# A minibinder against a DinB-like protein, residue by residue

The surface covered by the binder combined helices with neighbouring loops, and mixed hydrophobic side chains with charged ones, mostly acidic. It belonged to a DinB-like domain-containing protein from Propionibacteriales, which an 88-residue minibinder met with its first helix.

Target sequence: MEPEPDTKDWTWTLTRRCEQCGLAAGEVAVADVPERVFVAAEEWVVILRSSPAVTARPEPKVWSPLEYGAHVRDVLLLFDARIALMLVEDVPTFANWDQDETAIEDSYAEQDPEVVADEVEAAALALVARLRSLEPEQLERRGLRSDGSEFTVATLSQYLLHDVIHHLWDVTGQQDATASLELSG

Starting binder sequence: GVAKKLRNMFKNKLKYIERAAKFSFQQQKQVWKPRVKYLLGDEEKVKELHDILDEFYKDMMDKVVEINDKQLEKVKEALKDVGDDDDQ

Predicted starting complex, target first:
């Protein structure tokens, strides 16, 4: 029994507030992204280590907190690799990532929540360290997703933040704390 | 026991390394494929070299798995003498 594939293009989240999780990712100052990633990752660690039904899917077609957590780990690893590539290659093209196929191939549902929590923390710390090390001109280096989407390191970092935070909403129902604050004006 | 905890810690660390390597190799392959296409242009030769690149990165990933499996076996062997009952 498998969740429905996610076929949506999420790049619109860079230009509009997400009505579900409440994040306006394109409005997050790029300098704030590393701290926001770290905070979101710490929330994931708490969920993975302490949620009483962490391995339970709420419905057959909806991932468990564990499965979402393993996905978030892999988002952090994948996007760190993409950013590293953008720093050394001139406008590299990335493949689309099939997150649903990966979840099945890597048996997310069978993974150990404590291990996944450790892996999320490690992946987040590595990504945060990389982002904090970047000079302003490095943030403007570009990359292309194979579907034609264009990113800078800056906008890619905002895009990945949305993925991490959006899935906190998937698991908890809680909107991002900034849902009502950052769009006044 | 301690031996079981250590074996699990090593297993998990090696698995994490596999995950990170997988994403890194996948990204490197995706850069090289368009570069080959841009430089050659010949559709048949591009396909041939893309197949070689696919096999190269698969072989690299297979080696990472092989090395990790060997390391885990060494850890298991080293911990055999820590105590037969420490897995309880």
């Amino acid at each position: 029994m498998e969740p429905e594939p996610d076929t949506k293009d999420w790049t619109w989240t860079l230009t509009r507030r997400c009505e579900q999780c409440g994040l306006a990712a394109g409005e997050v100052a790029v300098a704030d992204v590393p701290e926001r990633v770290f905070v979101a990752a710490e929330e994931w660690v708490v969920i993975l280590r302490s949620s009483p039904a962490v391995t339970a899917r709420p419905e057959p077609k909806v991932w468990s907190p564990l499965e979402y957590g393993a996905h978030v780990r892999d988002v952090l690893l994948l996007f760190d690799a993409r950013i590293a590539l953008m720093l050394v290659e001139d406008v590299p093209t990335f493949a689309n990532w099939d997150q649903d196929e990966t979840a099945i191939e890597d048996s997310y549902a069978e993974q150990d929540p404590e291990v996944v929590a450790d892996e999320v923390e490690a992946a987040a710390l590595a990504l945060v360290a990389r982002l904090r090390s970047l000079e302003p001109e490095q943030l403007e280096r570009r990359g292309l997703r194979s579907d034609g989407s264009e990113f800078t390191v800056a906008t890619l970092s905002q895009y990945l933040l949305h993925d991490v935070i959006h899935h906190l909403w998937d698991v908890t129902g809680q909107q991002d704390a900034t849902a009502s604050l950052e769009l006044s004006g | 026991g301690v031996a079981k905890k250590l074996r699990n810690m090593f297993k998990n660390k090696l698995k994490y390394i596999e995950r990170a390597a997988k994403f890194s190799f996948q990204q490197q392959k995706q850069v090289w494929k368009p570069r080959v296409k841009y430089l050659l242009g010949d559709e048949e030769k591009v396909k041939e070299l893309h197949d070689i690149l696919d096999e190269f990165y698969k072989d690299m990933m297979d080696k990472v798995v092989e090395i990790n499996d060997k390391q885990l076996e060494k850890v298991k062997e080293a911990l055999k003498d820590v105590g037969d009952d420490d897995d309880q």

All structures and outcomes here were computed rather than measured, so they are plausible but untested predictions.

At the start, binder Y16, R19, F23 and Q27 lay against the target's helices, while binder Q30, V31 and R35 reached the target loop running from E89 to W97. Each mutant was made from the best binder so far, called the template, and ranked against it.

## 1. Y16S and Q27R

Given Y16S and Q27R, the binder was predicted to bind less readily. Binder Y16 had rested against target L77, E119 and A122, and binder Q27 against target A81 and R82. The mutant could not be placed reliably. Losing the ring and bringing a positive charge near target R82 were both plausible costs, and neither substitution was kept.

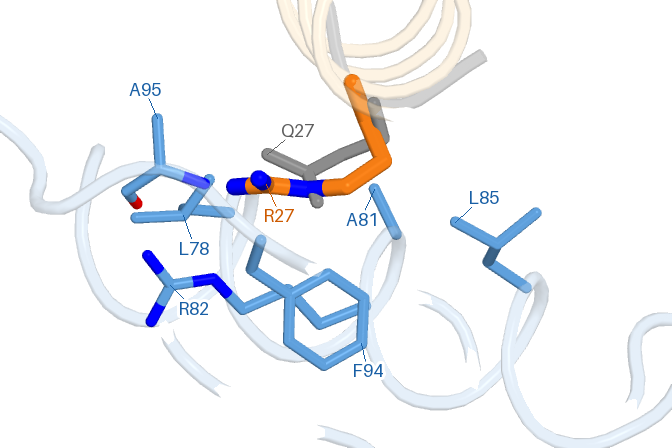
Q27R near target A81, R82 and L85, with the old side chain gray, the new one orange and target residues blue. Each close-up shows one of several predicted models, with close polar atoms joined by dashes; the description keeps to bonds found in a majority of the models.

## 2. R19S

The computed verdict on R19S was weaker binding, so the template stood. Binder R19 had formed salt bridges with target D106 and E119 while lying against the like-charged target R73. No dependable complex emerged, but a short, neutral serine presumably could not replace those bridges.

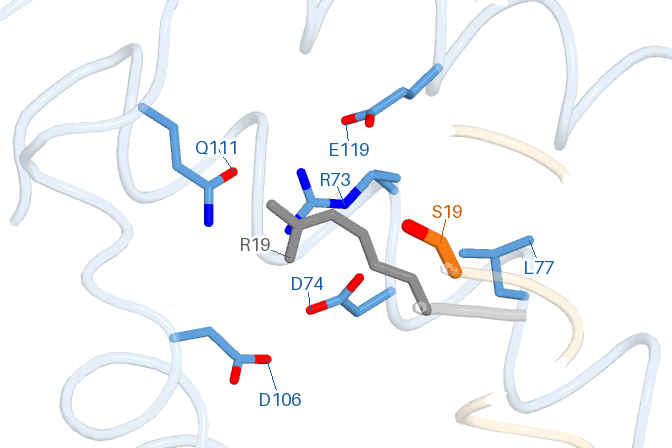
R19S among target R73, D74, D106 and E119.

## 3. G41D

G41D was expected to leave binding about as it was, and was not carried forward. Position 41 sat in a binder loop where neither glycine nor aspartate made lasting contact with the target, which probably explained the indifference.

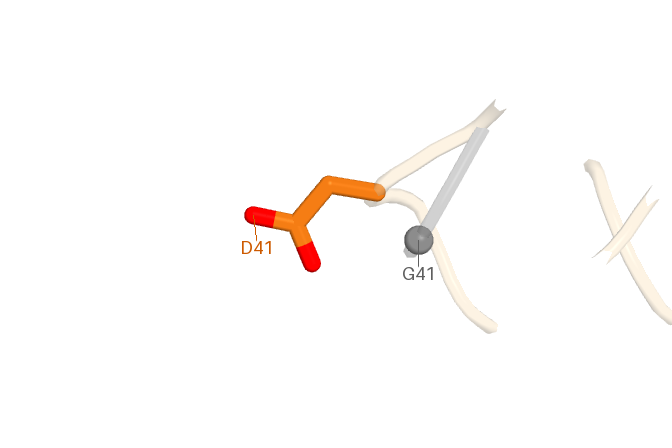
G41D, with the old binder laid onto the new pose and no target residue close enough to draw.

## 4. Q27E and W32K

Carrying Q27E and W32K, the binder was predicted to bind far better, and it became the template. Binder E27 retained glutamine's contacts with target A81 and R82, added target L78, and formed a salt bridge with that arginine. Binder W32 had lacked a steady partner, whereas K32 bridged to target E89.

Both substitutions thus supplied complementary charges, a likely source of the gain, although their shares could not be separated. Elsewhere, binder R19 exchanged its bridge to target E119 for one to D74, binder Q28 reached target L85, and target F94 passed from binder Q30 to V31.

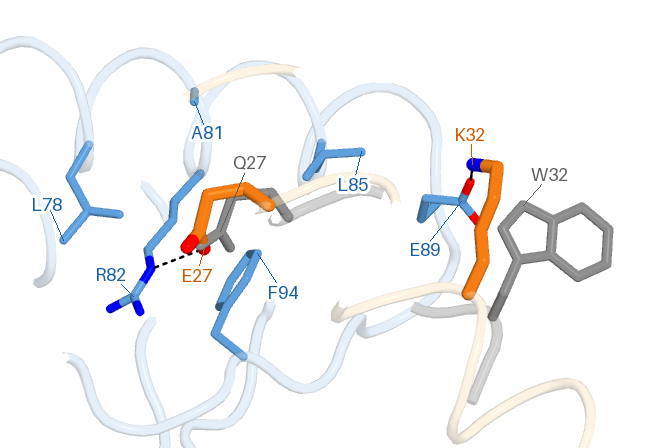
Q27E and W32K with target L78, A81, R82 and E89.

## 5. N12R and V31L

In the modelled complex, the N12R and V31L mutant bound far less favorably and was dropped. Binder N12 had only grazed target V115 and D118, while binder V31 had nestled against target P92 and F94. Either larger side chain might have crowded the interface, but no trustworthy structure was available to show it.

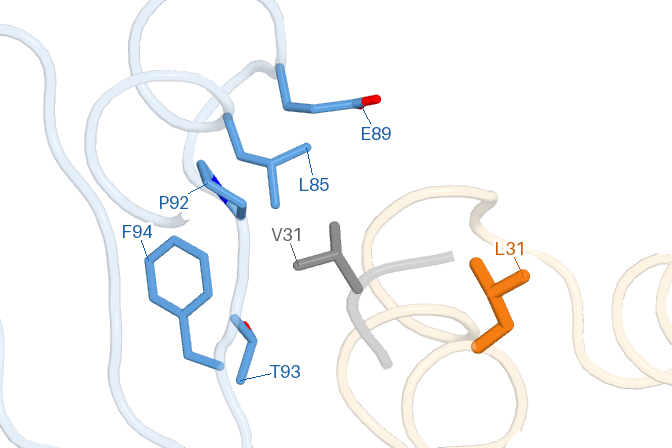
V31L laid onto the template's pose, near target L85, P92 and F94.

## 6. F23R and Q28L

Set against the template, the F23R and Q28L mutant was predicted to bind far more weakly and was discarded. Binder F23 had covered target D74, L77 and L78, and binder Q28 had touched target L85. The mutant's placement was uncertain. A charged arginine probably suited the target's leucines poorly, though Q28L could also have contributed.

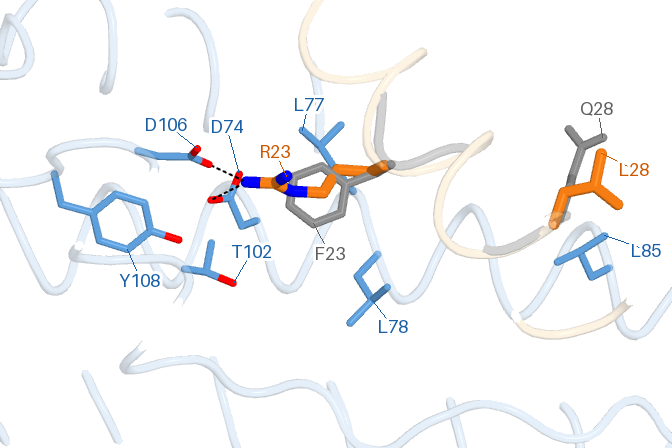
F23R and Q28L with target D74, L77, L78 and L85.

## 7. Y16F

With Y16F, the binder was predicted to engage the target far less readily, so tyrosine stayed. Binder F16 preserved the contacts with target L77, A122 and A123 and added E119. Farther along, binder E27 shifted from target A81 toward F94 and A95, and binder V31 lost target P92 and F94. Only a hydroxyl had been removed, and the local contacts did not explain so large a penalty.

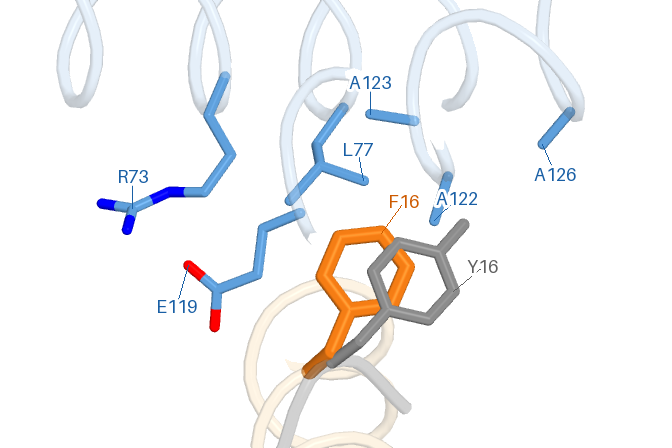
Y16F beside target L77, E119, A122 and A123.

## 8. F23Y and R35K

For F23Y with R35K, the computed verdict was much worse binding, and neither was kept. Binder F23 had lain over target D74, L77 and L78, and binder R35 had hydrogen-bonded to the backbone of target D90. No reliable arrangement was found for the mutant. Burying a hydroxyl near leucines may have been costly, or the shorter lysine may have missed the backbone.

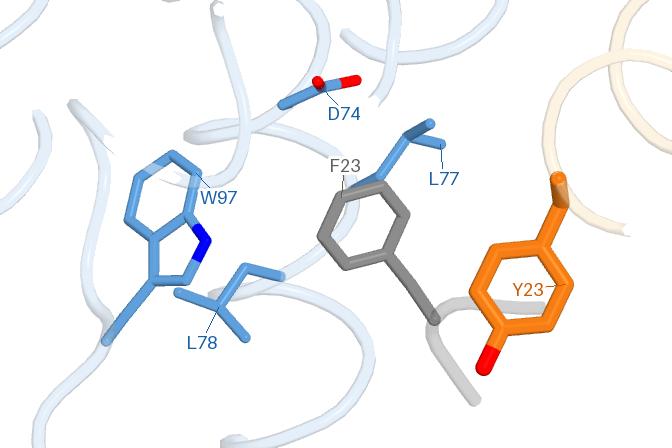
F23Y laid onto the template's pose, with target D74, L77, L78 and W97.

## 9. V31A

V31A was expected to weaken binding greatly, and the template kept its valine. Binder V31 had leaned on target P92 and F94, whereas the mutant had no well-defined position on the target. This template may have depended on valine's nonpolar bulk to hold the target loop.

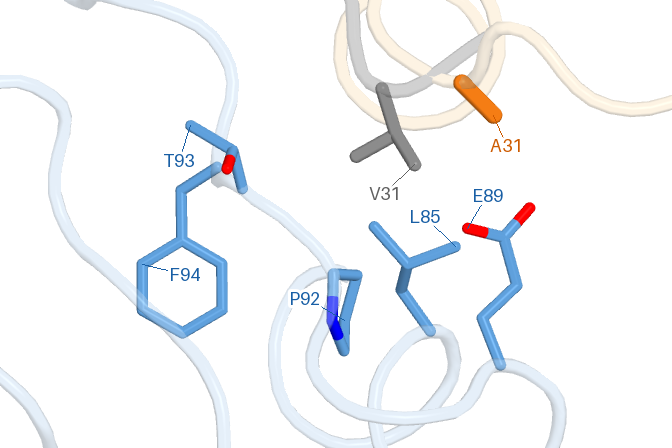
V31A near target L85, P92 and F94.

## 10. K15R and R19K

Bearing K15R and R19K, the binder was predicted to bind far worse, and the pair was rejected. Binder K15 had merely brushed target E119, and R15 found no regular partner. Binder K19 touched target E119 and remained near the positive target R73, but lacked arginine's bridges to target D74 and D106 and its contact with L77. Charge alone therefore seemed insufficient without arginine's reach and broad guanidinium group, although R19K was not tested separately.

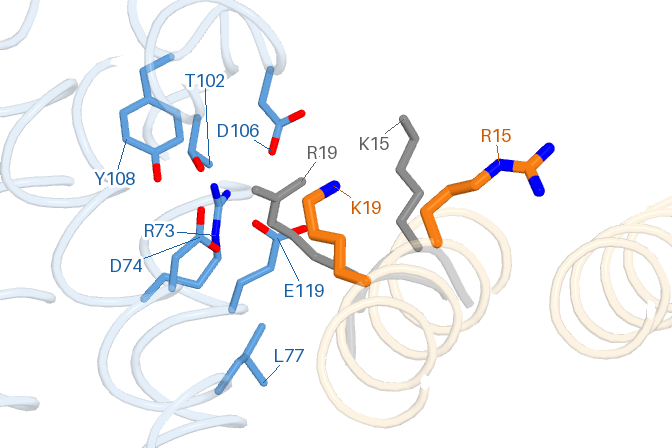
R19K and K15R with target R73, D74, D106 and E119.

## 11. Q30H

In the computed complex, the Q30H mutant bound less favorably, leaving the template unchanged. Binder Q30 had skimmed target T93 and A95, while H30 settled against target F94 and A95 and hydrogen-bonded to the F94 backbone. Binder E27 gained target A95 but lost A81, binder Q28 lost target L85, and binder V31 lost target F94. Those losses may have outweighed the local gain.

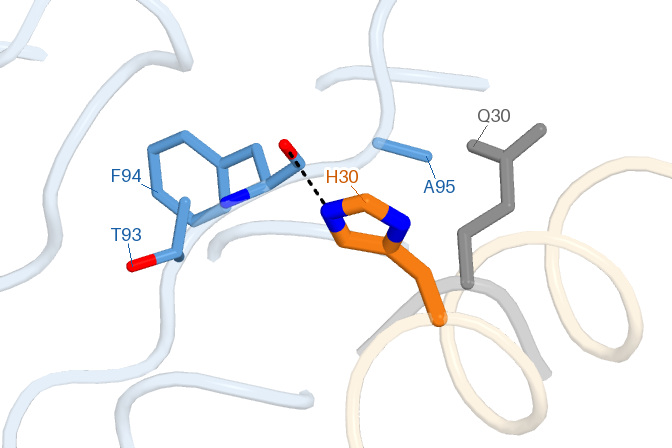
Q30H beside target T93, F94 and A95.

## 12. V31G

Compared with the template, V31G gave far weaker predicted binding and was set aside. The mutant could not be positioned with any certainty. Glycine removed the side chain that had met target P92 and F94, and its flexibility may also have loosened the binder's helix.

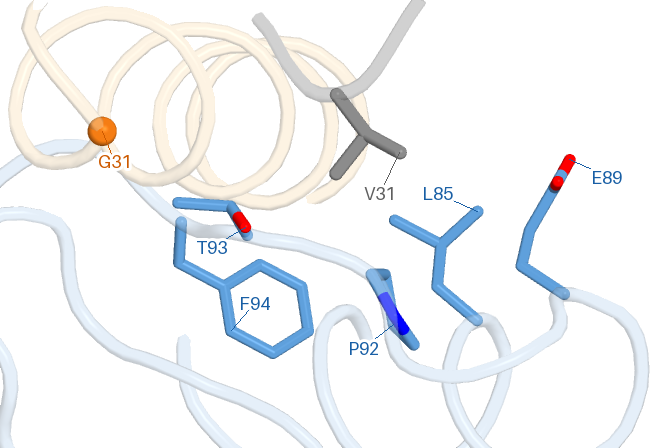
V31G laid onto the template's pose, near target L85, P92 and F94.

## 13. Q30H and P34V

Given Q30H and P34V, the binder was predicted to bind more readily, and it became the template. Binder H30 lay against target T93, F94 and A95 and again bonded to the F94 backbone. Binder P34 had made no sustained contact, but V34 met target T93. Binder Y16 gained a hydrogen bond to the backbone of target A123, while the bridges from binder R19 to target D74 and binder K22 to target D106 disappeared.

Because Q30H alone had ranked worse, P34V made the difference in its presence. Valine probably helped by adding contact and restoring the helical backbone NH that proline lacks.

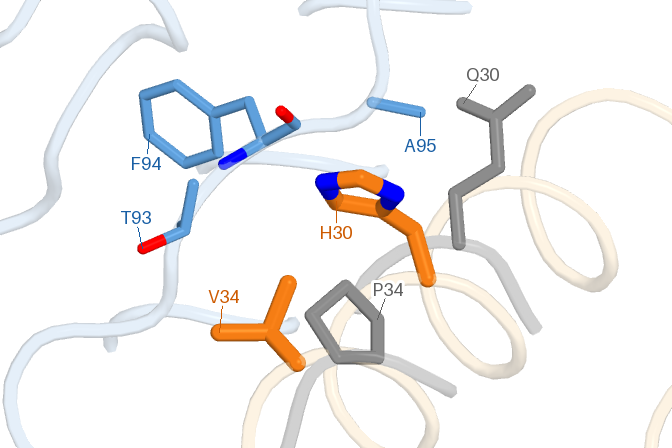
Q30H and P34V with target T93, F94 and A95.

## 14. R35V

The modelled verdict on R35V was poorer binding, so arginine remained. Binder R35 had bridged to target E89 and hydrogen-bonded to the backbone of target D90, and valine kept no stable contact. Restored bridges from binder R19 and K22 to target D74 and D106, respectively, apparently did not compensate.

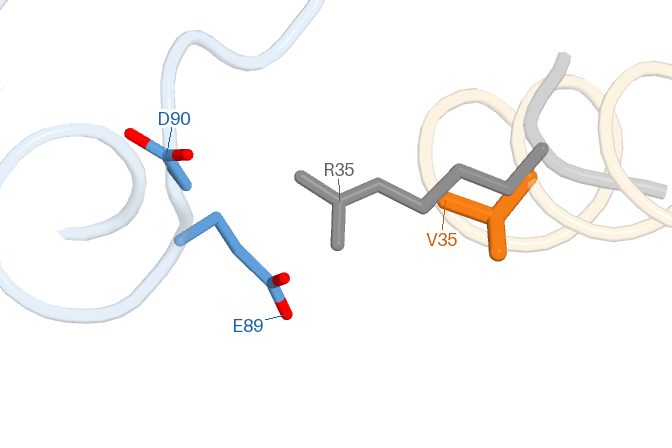
R35V near target E89 and D90.

## 15. F23E

F23E was expected to weaken binding sharply and was not retained. Binder F23 had sat against target D74, L77, L78 and W97, and the mutant yielded no convincing complex. Glutamate probably both stripped the hydrophobic patch of its cover and repelled target D74.

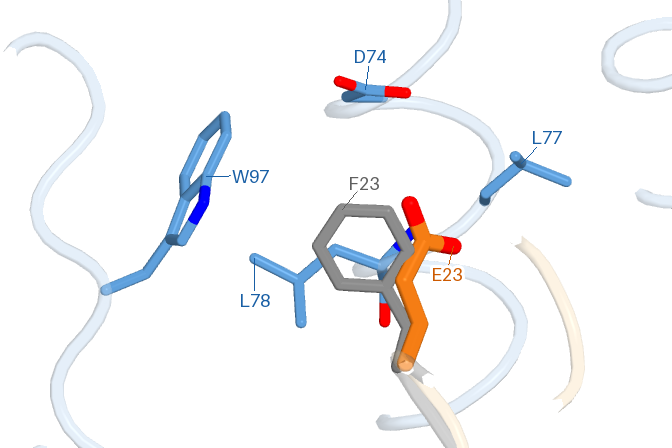
F23E laid onto the template's pose, with target D74, L77, L78 and W97.

## 16. Y16H and F23Q

Carrying Y16H and F23Q, the binder was predicted to bind far worse than the template, which stood. Binder Y16 had contacted target L77, E119, A122 and A123, and binder F23 the adjoining patch around target L78 and W97. How the mutant sat was unresolved. Smaller, more polar side chains likely covered this surface poorly, but neither could be blamed alone.

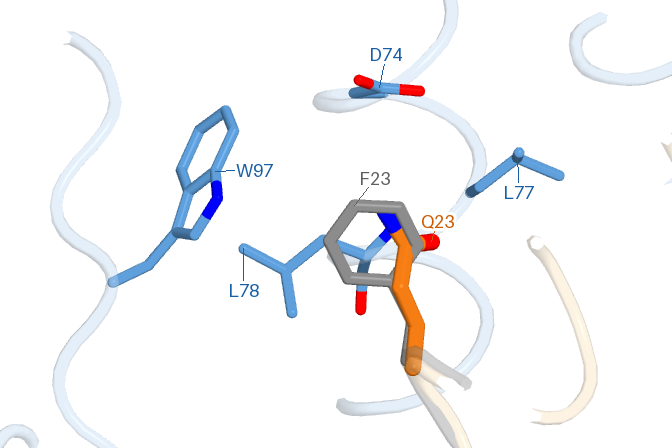
F23Q laid onto the template's pose, with target D74, L77, L78 and W97.

## 17. Y16N

Modelled with the target, the Y16N mutant bound less favorably and was dropped. Binder N16 still touched target E119 but lost L77, A122 and the backbone bond to A123. Binder R19 also switched its bridge from target D106 to E119. Asparagine seemed too short to span tyrosine's site.

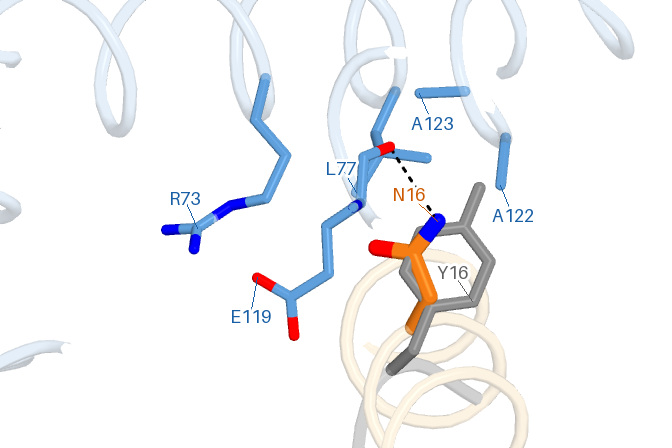
Y16N beside target L77, E119, A122 and A123.

## 18. V31A

Against the current template, V31A gave tighter predicted binding and was kept. Binder V31 had contacted target L85, E89 and P92, of which A31 retained only P92. Target E89 changed its salt-bridge partner from binder R35 to K32, and binder R19 regained target D74.

The same substitution had ranked far worse in mutant 9, before binder H30 and V34 were present. With those residues holding the target loop, a smaller, helix-favoring alanine may have let the binder settle more comfortably.

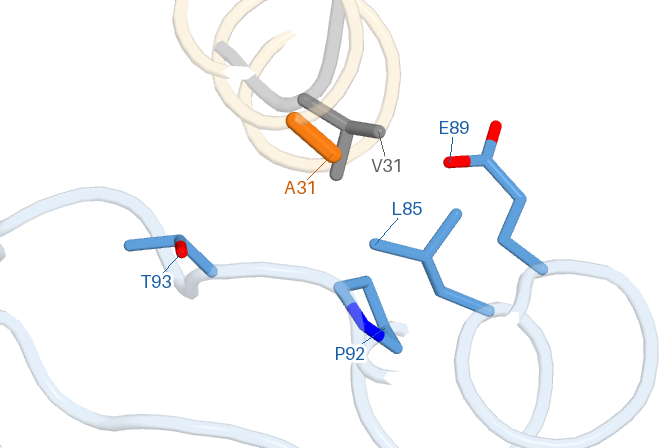
V31A near target L85, E89, P92 and T93.

## The best design and the target's preferences

Mutant 18 ranked best overall, with predicted binding far better than the start. It carried Q27E, Q30H, V31A, W32K and P34V, and its interface was modelled with confidence.

Final binder sequence: GVAKKLRNMFKNKLKYIERAAKFSFQEQKHAKKVRVKYLLGDEEKVKELHDILDEFYKDMMDKVVEINDKQLEKVKEALKDVGDDDDQ

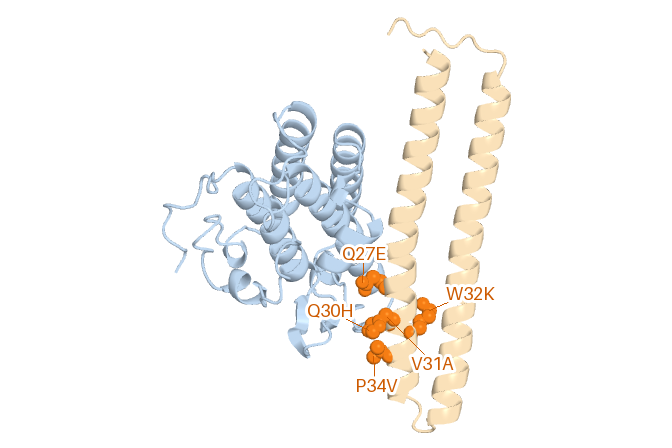
The whole final complex, with the target pale blue, the binder pale orange and side chains that differ from the start as orange spheres.

Over the target's helices, the predictions favored binder Y16 and F23 as aromatic cover around target L77, with the tyrosine also bonding to the backbone of target A123. They favored matched charges nearby: binder R19 for target D74 and D106, and the jointly introduced binder E27 and K32 for target R82 and E89. Along the target loop, they favored binder H30 together with V34 over target T93 to A95, and binder R35 reaching the backbone of target D90.

The predictions argued against a charged residue at binder position 23, replacing tyrosine at 16 even with phenylalanine, and trading the arginines at 19 or 35 for short side chains. Binder position 31 depended on its neighbours: valine was favored before H30 and V34 were in place, and alanine afterward.